Client: One glutamate on a helix of my target stands out, with two antibody lysines and an antibody glutamate gathered around it. The target is a bacterial low molecular weight phosphotyrosine protein phosphatase, and the binder is an antibody Fv.

Target: MNILFICSRNQWRSPTAEQIWRNHATWSVSSAGTSRNAKRRVTAEHIRWADIIFVMEQKHKSRLIADFTRLLDYKPIHVLEIPDEYQYMDPELILILKESVPDIVTLTI

Starting design: VH: EVQLVQSGAEVKKPGSSVKVSCKASGYTFTEYFMHWVRQAPGQGLEWIGEIYPEDGHTKYNQKFKDRATLTVDKSTSTAYMELSSLRSEDTAVYYCARFISRLPLSGFGVWGQGTLVTVSS VL: DIQMTQSPSSVSASVGDRVTITCKASQSVSKYRAWYQQKPGKSPKLLIYKANKLASGVPSRFSDSGSGTDFTLTISSLQPEDFATYFCQQLYRSPKTFGGGTKVEIK

Predicted starting complex, target first:
Amino acid sequence: MNILFICSRNQWRSPTAEQIWRNHATWSVSSAGTSRNAKRRVTAEHIRWADIIFVMEQKHKSRLIADFTRLLDYKPIHVLEIPDEYQYMDPELILILKESVPDIVTLTI
Amino acid sequence: EVQLVQSGAEVKKPGSSVKVSCKASGYTFTEYFMHWVRQAPGQGLEWIGEIYPEDGHTKYNQKFKDRATLTVDKSTSTAYMELSSLRSEDTAVYYCARFISRLPLSGFGVWGQGTLVTVSS
Amino acid sequence: DIQMTQSPSSVSASVGDRVTITCKASQSVSKYRAWYQQKPGKSPKLLIYKANKLASGVPSRFSDSGSGTDFTLTISSLQPEDFATYFCQQLYRSPKTFGGGTKVEIK
Repeated sequence: MNILFICSRNQWRSPTAEQIWRNHATWSVSSAGTSRNAKRRVTAEHIRWADIIFVMEQKHKSRLIADFTRLLDYKPIHVLEIPDEYQYMDPELILILKESVPDIVTLTI
Repeated sequence: EVQLVQSGAEVKKPGSSVKVSCKASGYTFTEYFMHWVRQAPGQGLEWIGEIYPEDGHTKYNQKFKDRATLTVDKSTSTAYMELSSLRSEDTAVYYCARFISRLPLSGFGVWGQGTLVTVSS
Repeated sequence: DIQMTQSPSSVSASVGDRVTITCKASQSVSKYRAWYQQKPGKSPKLLIYKANKLASGVPSRFSDSGSGTDFTLTISSLQPEDFATYFCQQLYRSPKTFGGGTKVEIK
């Protein structure tokens, strides 16, 4: 299962998600950002690779659709509704991600 | 039974500090964020901050950032809130509170009984 | 900070009445909201959390409806024990701000 995590700058929220599941037995995870200033800018290759996409906010989903319309056909995009107020590996962010993401992945399979 | 038991009422002079304790029982102390909330007499509720007992990670309401200090003692399952440079407007009941579940952002399901702090000259 | 505007500040009602209390957030808080009941001299009691979950032991006459910016606590048939002050709270962003409260008085 290839899982892509998206926030704006790929500095805190999406890299935290990648780190949490880096060594998962059956998941391959990656992260990227929608901002042109992102640490790792999302590309068409990321979109093609992903089986499931998680975005932190609705604005990220809207940006992906605007930039990659055809590549997103039949590709699940889930909005986690996690605000831009967490630093990397914040324990509150970790707990939110661990509670939300696995259940969604299970339901998608 | 999950309980949060707070230290007793305090009377303080302006400019001093207060340290309120909150002893937890009936659950795994390190698995839940501890929050602090205050309520001035006849007024609404005001969030002060949170601490994660496992690693001591804290966040504060910016209003209190320079005066409030949250700590824990894991060996006694006790959380502490210290407020320095007290003013008369700090007169309030101070509560510790925990989420209803381990999941963050799930609402404060467990509250201490409150600690009245009175600041007067 | 997310501002929480709660209305009305007080309401007088009779036993059996439907009571509604409204909360408006200055920006969406998604499902990360809660409602509390507080009686004089007591700690707040959680009624509803994550928009649609009743806390254990809370009667089904209490419900939340609305959006992430505009939401309402409804007491479908007011009981004598429901005389209290009610608060909304958002938990989406720090500081975890509360509404100003609504005092429900029984006629």

Consultant: That is target E92, which forms salt bridges with heavy K59 and light K96 and lies near the like charge of heavy E50. Its helix also presents nonpolar P91, L95 and I96, beside an acidic loop carrying E81 and E85. Numbering is sequential along each chain, and antibody residues are always marked heavy or light. All structures and binding outcomes here are computational estimates, with no measurement behind them.

Client: Light R93, in CDR-L3, rests against target P83 and E85 and forms a salt bridge with the latter. What does light R93L do?

Consultant: Predicted binding is unchanged. Leucine touches both residues without the salt bridge, which suggests the charge pair adds little. The starting design remains the current lead.

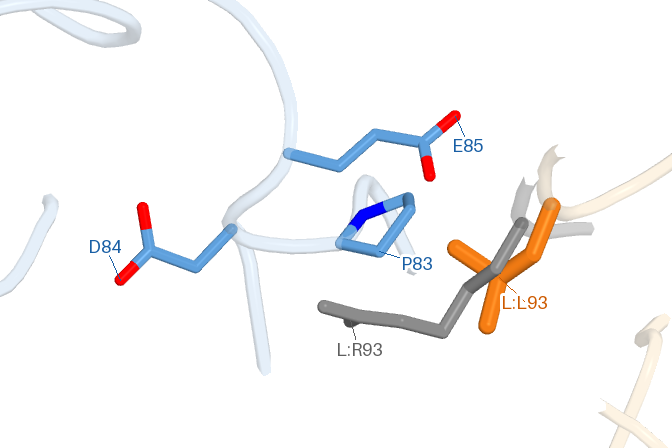
Light R93L near target P83, D84 and E85, with the old side chain gray, the new one orange and the target residues blue. Each close-up shows one of several predicted models, with close polar atoms joined by dashes; only those that persist from model to model count as bonds in the text.

Client: In CDR-H2, heavy Y52 lies against target P91 and L95. How does heavy Y52E fare?

Consultant: This mutant is far less likely to bind, by the model, and is set aside. It has no reliable placement on the target, so its contacts cannot be described. A likely cause is that a carboxylate suits neither the nonpolar patch nor its acidic surroundings.

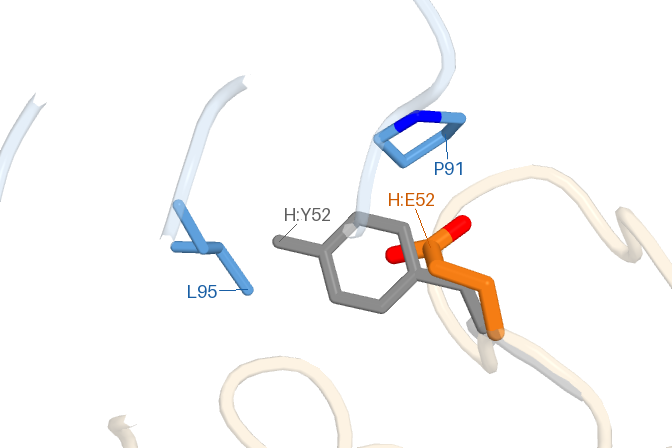
Heavy Y52E, with target P91 and L95.

Client: And heavy Y52F, at that same contact with target P91 and L95?

Consultant: That leaves predicted binding level with the current lead, which stays. Phenylalanine covers both residues, so the ring appears to matter more than the hydroxyl.

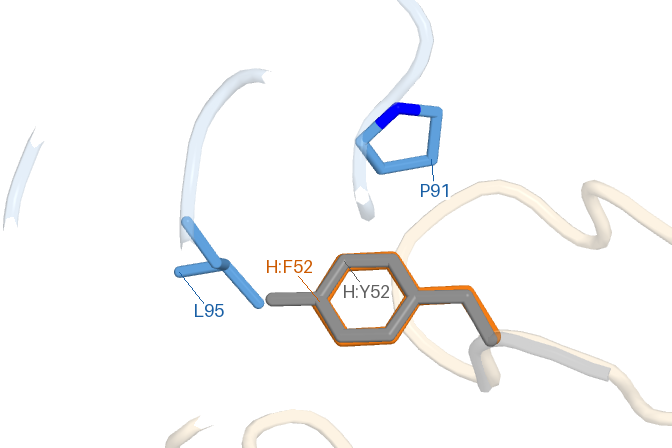
Heavy Y52F beside target P91 and L95.

Client: What if light R93Y replaces the arginine that meets target P83 and E85?

Consultant: The mutant is about as likely to bind, by the model, so arginine stays. Tyrosine sits against the same pair. With three different side chains performing alike, covering this surface seems to be enough, whatever the charge.

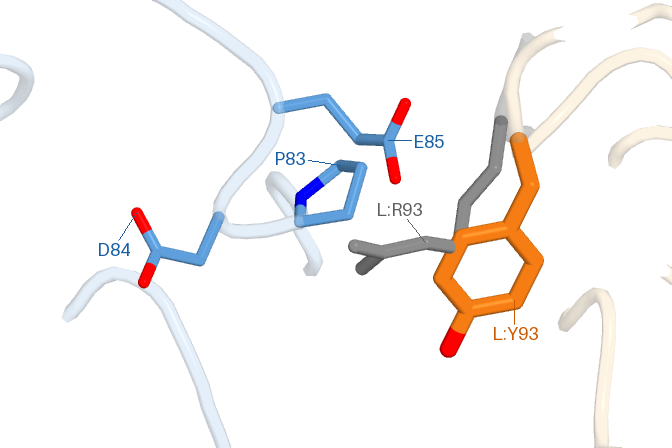
Light R93Y alongside target P83, D84 and E85.

Client: Heavy R102, in CDR-H3, only grazes target L95. What happens with heavy R102F?

Consultant: Predicted binding is reduced, and the substitution is dropped. Phenylalanine is just as marginal, and light K50 even gains a salt bridge to target E99, so the contacts do not explain the result. Losing a positive charge near an acidic surface may contribute.

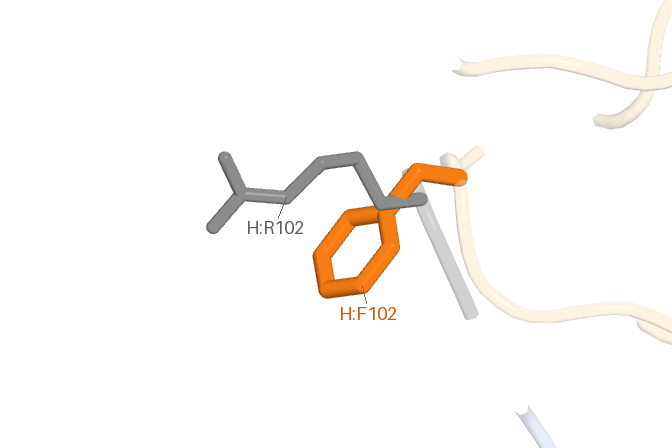
Heavy R102F, with no target residue near enough to draw.

Client: Nearby, heavy P104 nestles against target E92, L95 and I96. What about heavy P104N?

Consultant: There is no real change in predicted binding, and proline is retained. Asparagine gives up those contacts and merely brushes target E99. Proline's packing may therefore be less important than it looks.

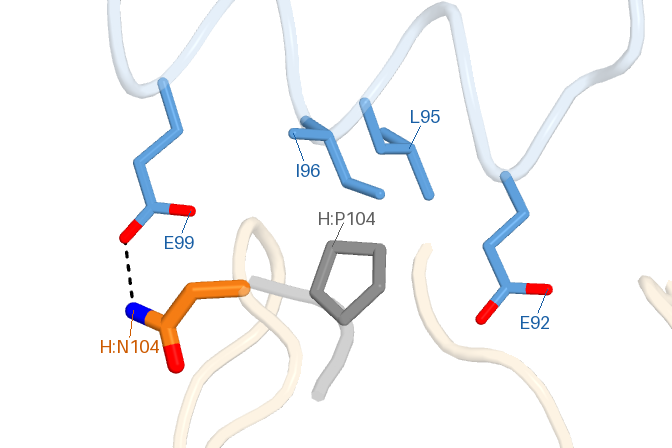
Heavy P104N, with target E92, L95, I96 and E99.

Client: Heavy L103, in the same loop, leans on target E99. Does heavy L103Y make a difference?

Consultant: Predicted binding is improved, and this mutant becomes the current lead. Tyrosine keeps the contact with target E99 and also reaches L95. Its broad ring probably covers the helix more fully than leucine does.

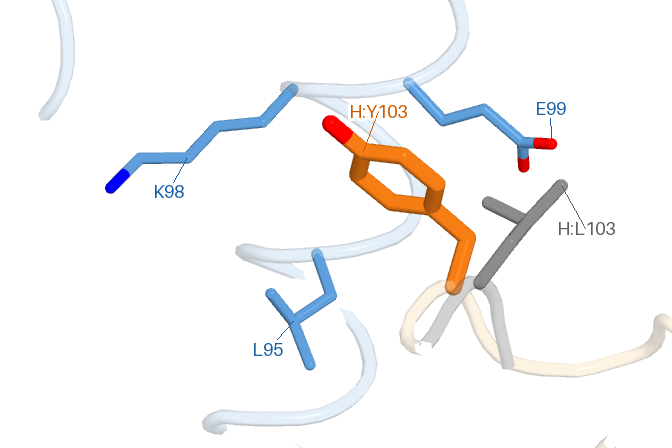
Heavy L103Y near target L95, K98 and E99.

Client: On that background, what comes of heavy P104H, replacing the proline against target E92, L95 and I96?

Consultant: By the model, it is less likely to bind, so proline stays. Histidine keeps those contacts and adds a hydrogen bond to target E92 and a backbone hydrogen bond with E99. That does not account for the decline, though fitting a larger polar ring here might cost more than the bonds return.

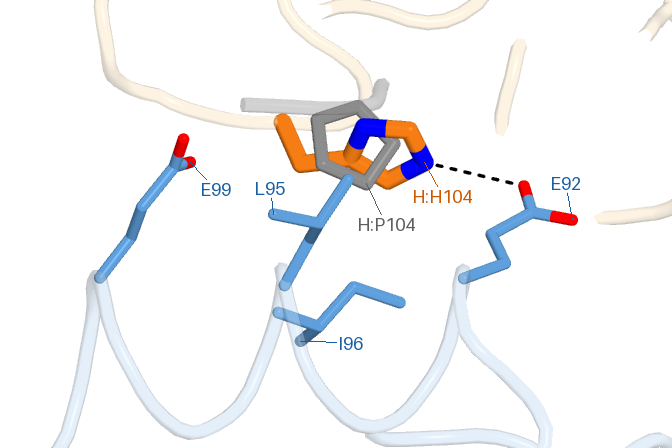
Heavy P104H beside target E92, L95, I96 and E99.

Client: Heavy D55, in CDR-H2, hardly reaches target P91. How does heavy D55T compare?

Consultant: Predicted binding holds steady, and the current lead stands. Threonine is equally peripheral to target P91, so removing this negative charge probably has little bearing on the interface.

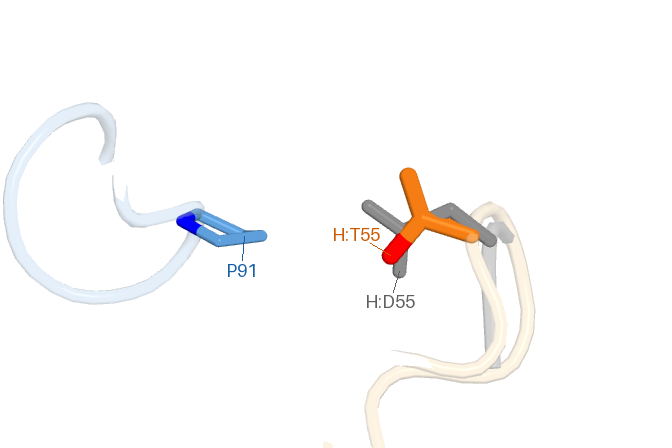
Heavy D55T, with target P91.

Client: In CDR-L1, light S30 makes a hydrogen bond to target E81. What follows from light S30F?

Consultant: The mutant is more likely to bind, by the model, so light F30 joins heavy Y103 in the current lead. Phenylalanine loses the hydrogen bond and lies against target E81 instead. A wider contact may be worth more than a small polar bond for which water competes.

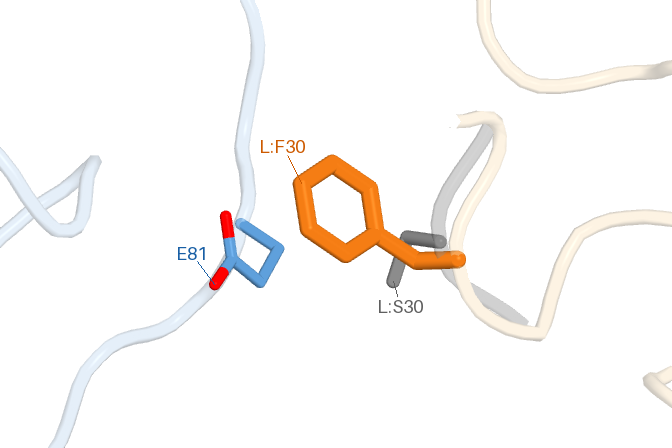
Light S30F next to target E81.

Client: With that ring now against target E81, what does light F30N do?

Consultant: It reduces predicted binding, and phenylalanine is kept. Asparagine still touches target E81, but other contacts shift. Light Y32 gains contact with target E81 and a hydrogen bond to its backbone, while heavy Y103 trades target L95 for I96. Light K50 loses the salt bridge to target E99 that it has in the current lead, and light R93 loses target P83. The smaller side chain may let the antibody settle less favorably.

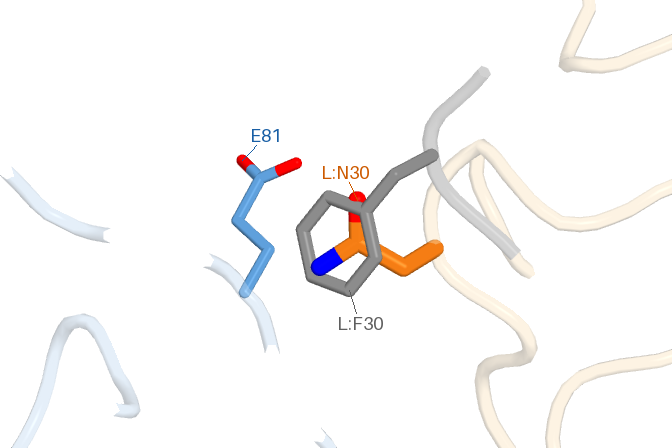
Light F30N, with target E81.

Client: Heavy L105, in CDR-H3, contacts target I96. How does heavy L105R turn out?

Consultant: Predicted binding is improved, and the substitution is carried into the current lead. Arginine keeps the contact with target I96 and hydrogen bonds to the backbone of E81. Light Y32 also comes against target E81 and hydrogen bonds to it. Arginine's hydrocarbon stem plausibly stands in for leucine while its charged tip reaches the acidic loop.

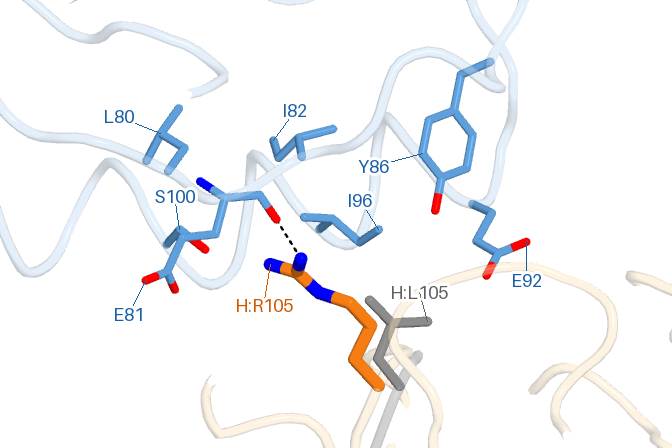
Heavy L105R among target residues including E81, I82, E92 and I96.

Client: Light S94, in CDR-L3, has a backbone hydrogen bond with target E85. What about light S94M?

Consultant: The model finds it neither more nor less likely to bind, so serine remains. Methionine keeps the same bond, presumably because a backbone interaction depends little on the side chain.

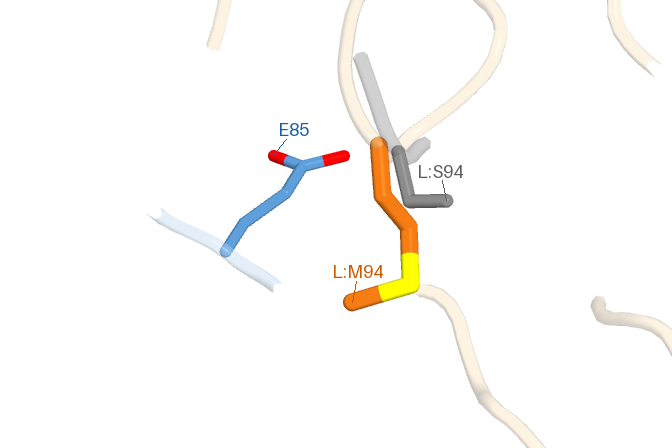
Light S94M near target E85.

Client: And light F30R, replacing the ring that rests on target E81?

Consultant: Predicted binding is unchanged, and the current lead keeps phenylalanine. Arginine lies along target E81 and adds a salt bridge to it. Since serine and asparagine both trail phenylalanine while arginine matches it, size seems to count for more here than charge.

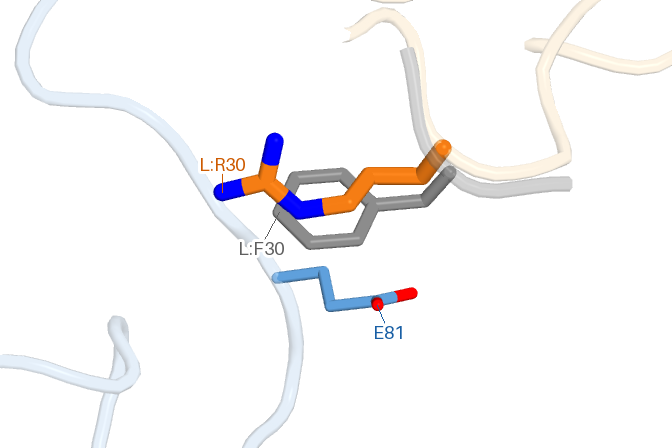
Light F30R beside target E81.

Client: Light Y32, in CDR-L1, now touches target E81 and hydrogen bonds to it. What is the effect of light Y32L?

Consultant: This mutant is about as likely to bind as the current lead, by the model, and is not adopted. Leucine only skims target E81, and light R93 loses its salt bridge to target E85. Both interactions look dispensable in this setting.

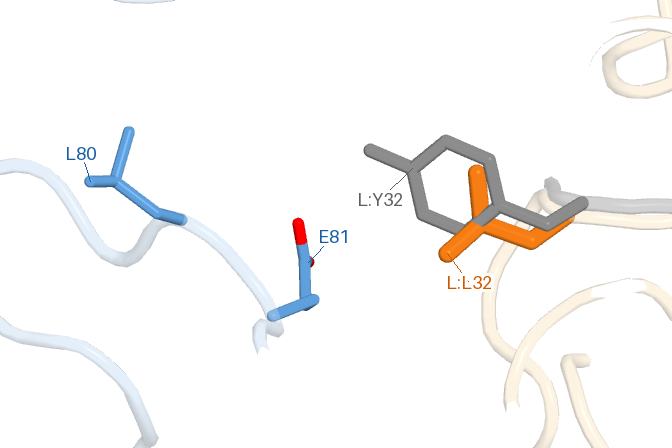
Light Y32L, with target L80 and E81.

Client: Which design comes out best overall?

Consultant: The one combining heavy L103Y, heavy L105R and light S30F. Its predicted binding is greatly improved over the start, and its interface is modelled with confidence.

Final design: VH: EVQLVQSGAEVKKPGSSVKVSCKASGYTFTEYFMHWVRQAPGQGLEWIGEIYPEDGHTKYNQKFKDRATLTVDKSTSTAYMELSSLRSEDTAVYYCARFISRYPRSGFGVWGQGTLVTVSS VL: DIQMTQSPSSVSASVGDRVTITCKASQSVFKYRAWYQQKPGKSPKLLIYKANKLASGVPSRFSDSGSGTDFTLTISSLQPEDFATYFCQQLYRSPKTFGGGTKVEIK

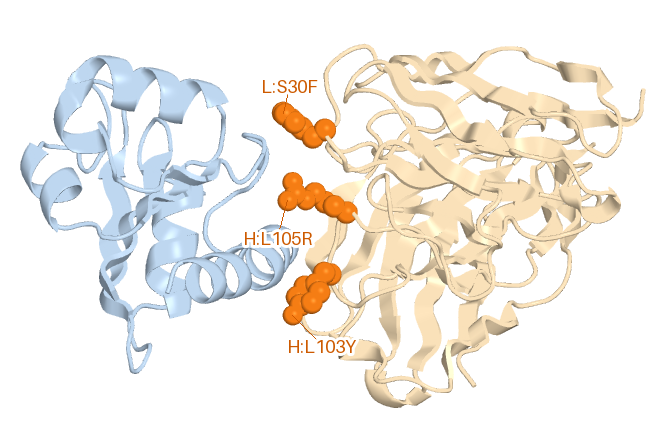
The whole final complex, with the target pale blue, the binder pale orange and the side chains that differ from the start as orange spheres.

Client: So what does this target want from a binder?

Consultant: The predictions favor aromatic cover on the helix: tyrosine or phenylalanine at heavy 52 over target P91 and L95, and tyrosine at heavy 103 across target L95 and E99. Toward target E81, they favor a large side chain at light 30, either phenylalanine or arginine, and arginine at heavy 105, spanning from target I96 to the loop backbone. Heavy F33 and the lysines around target E92 persist in the modelled interface, though no mutant tests them. Light 32, 93 and 94 and heavy 55 tolerate the substitutions tried.

The predictions argue most strongly against glutamate at heavy 52, and also against phenylalanine at heavy 102, histidine at heavy 104 and small polar residues at light 30. An extra hydrogen bond or salt bridge does not by itself ensure better predicted binding on this surface.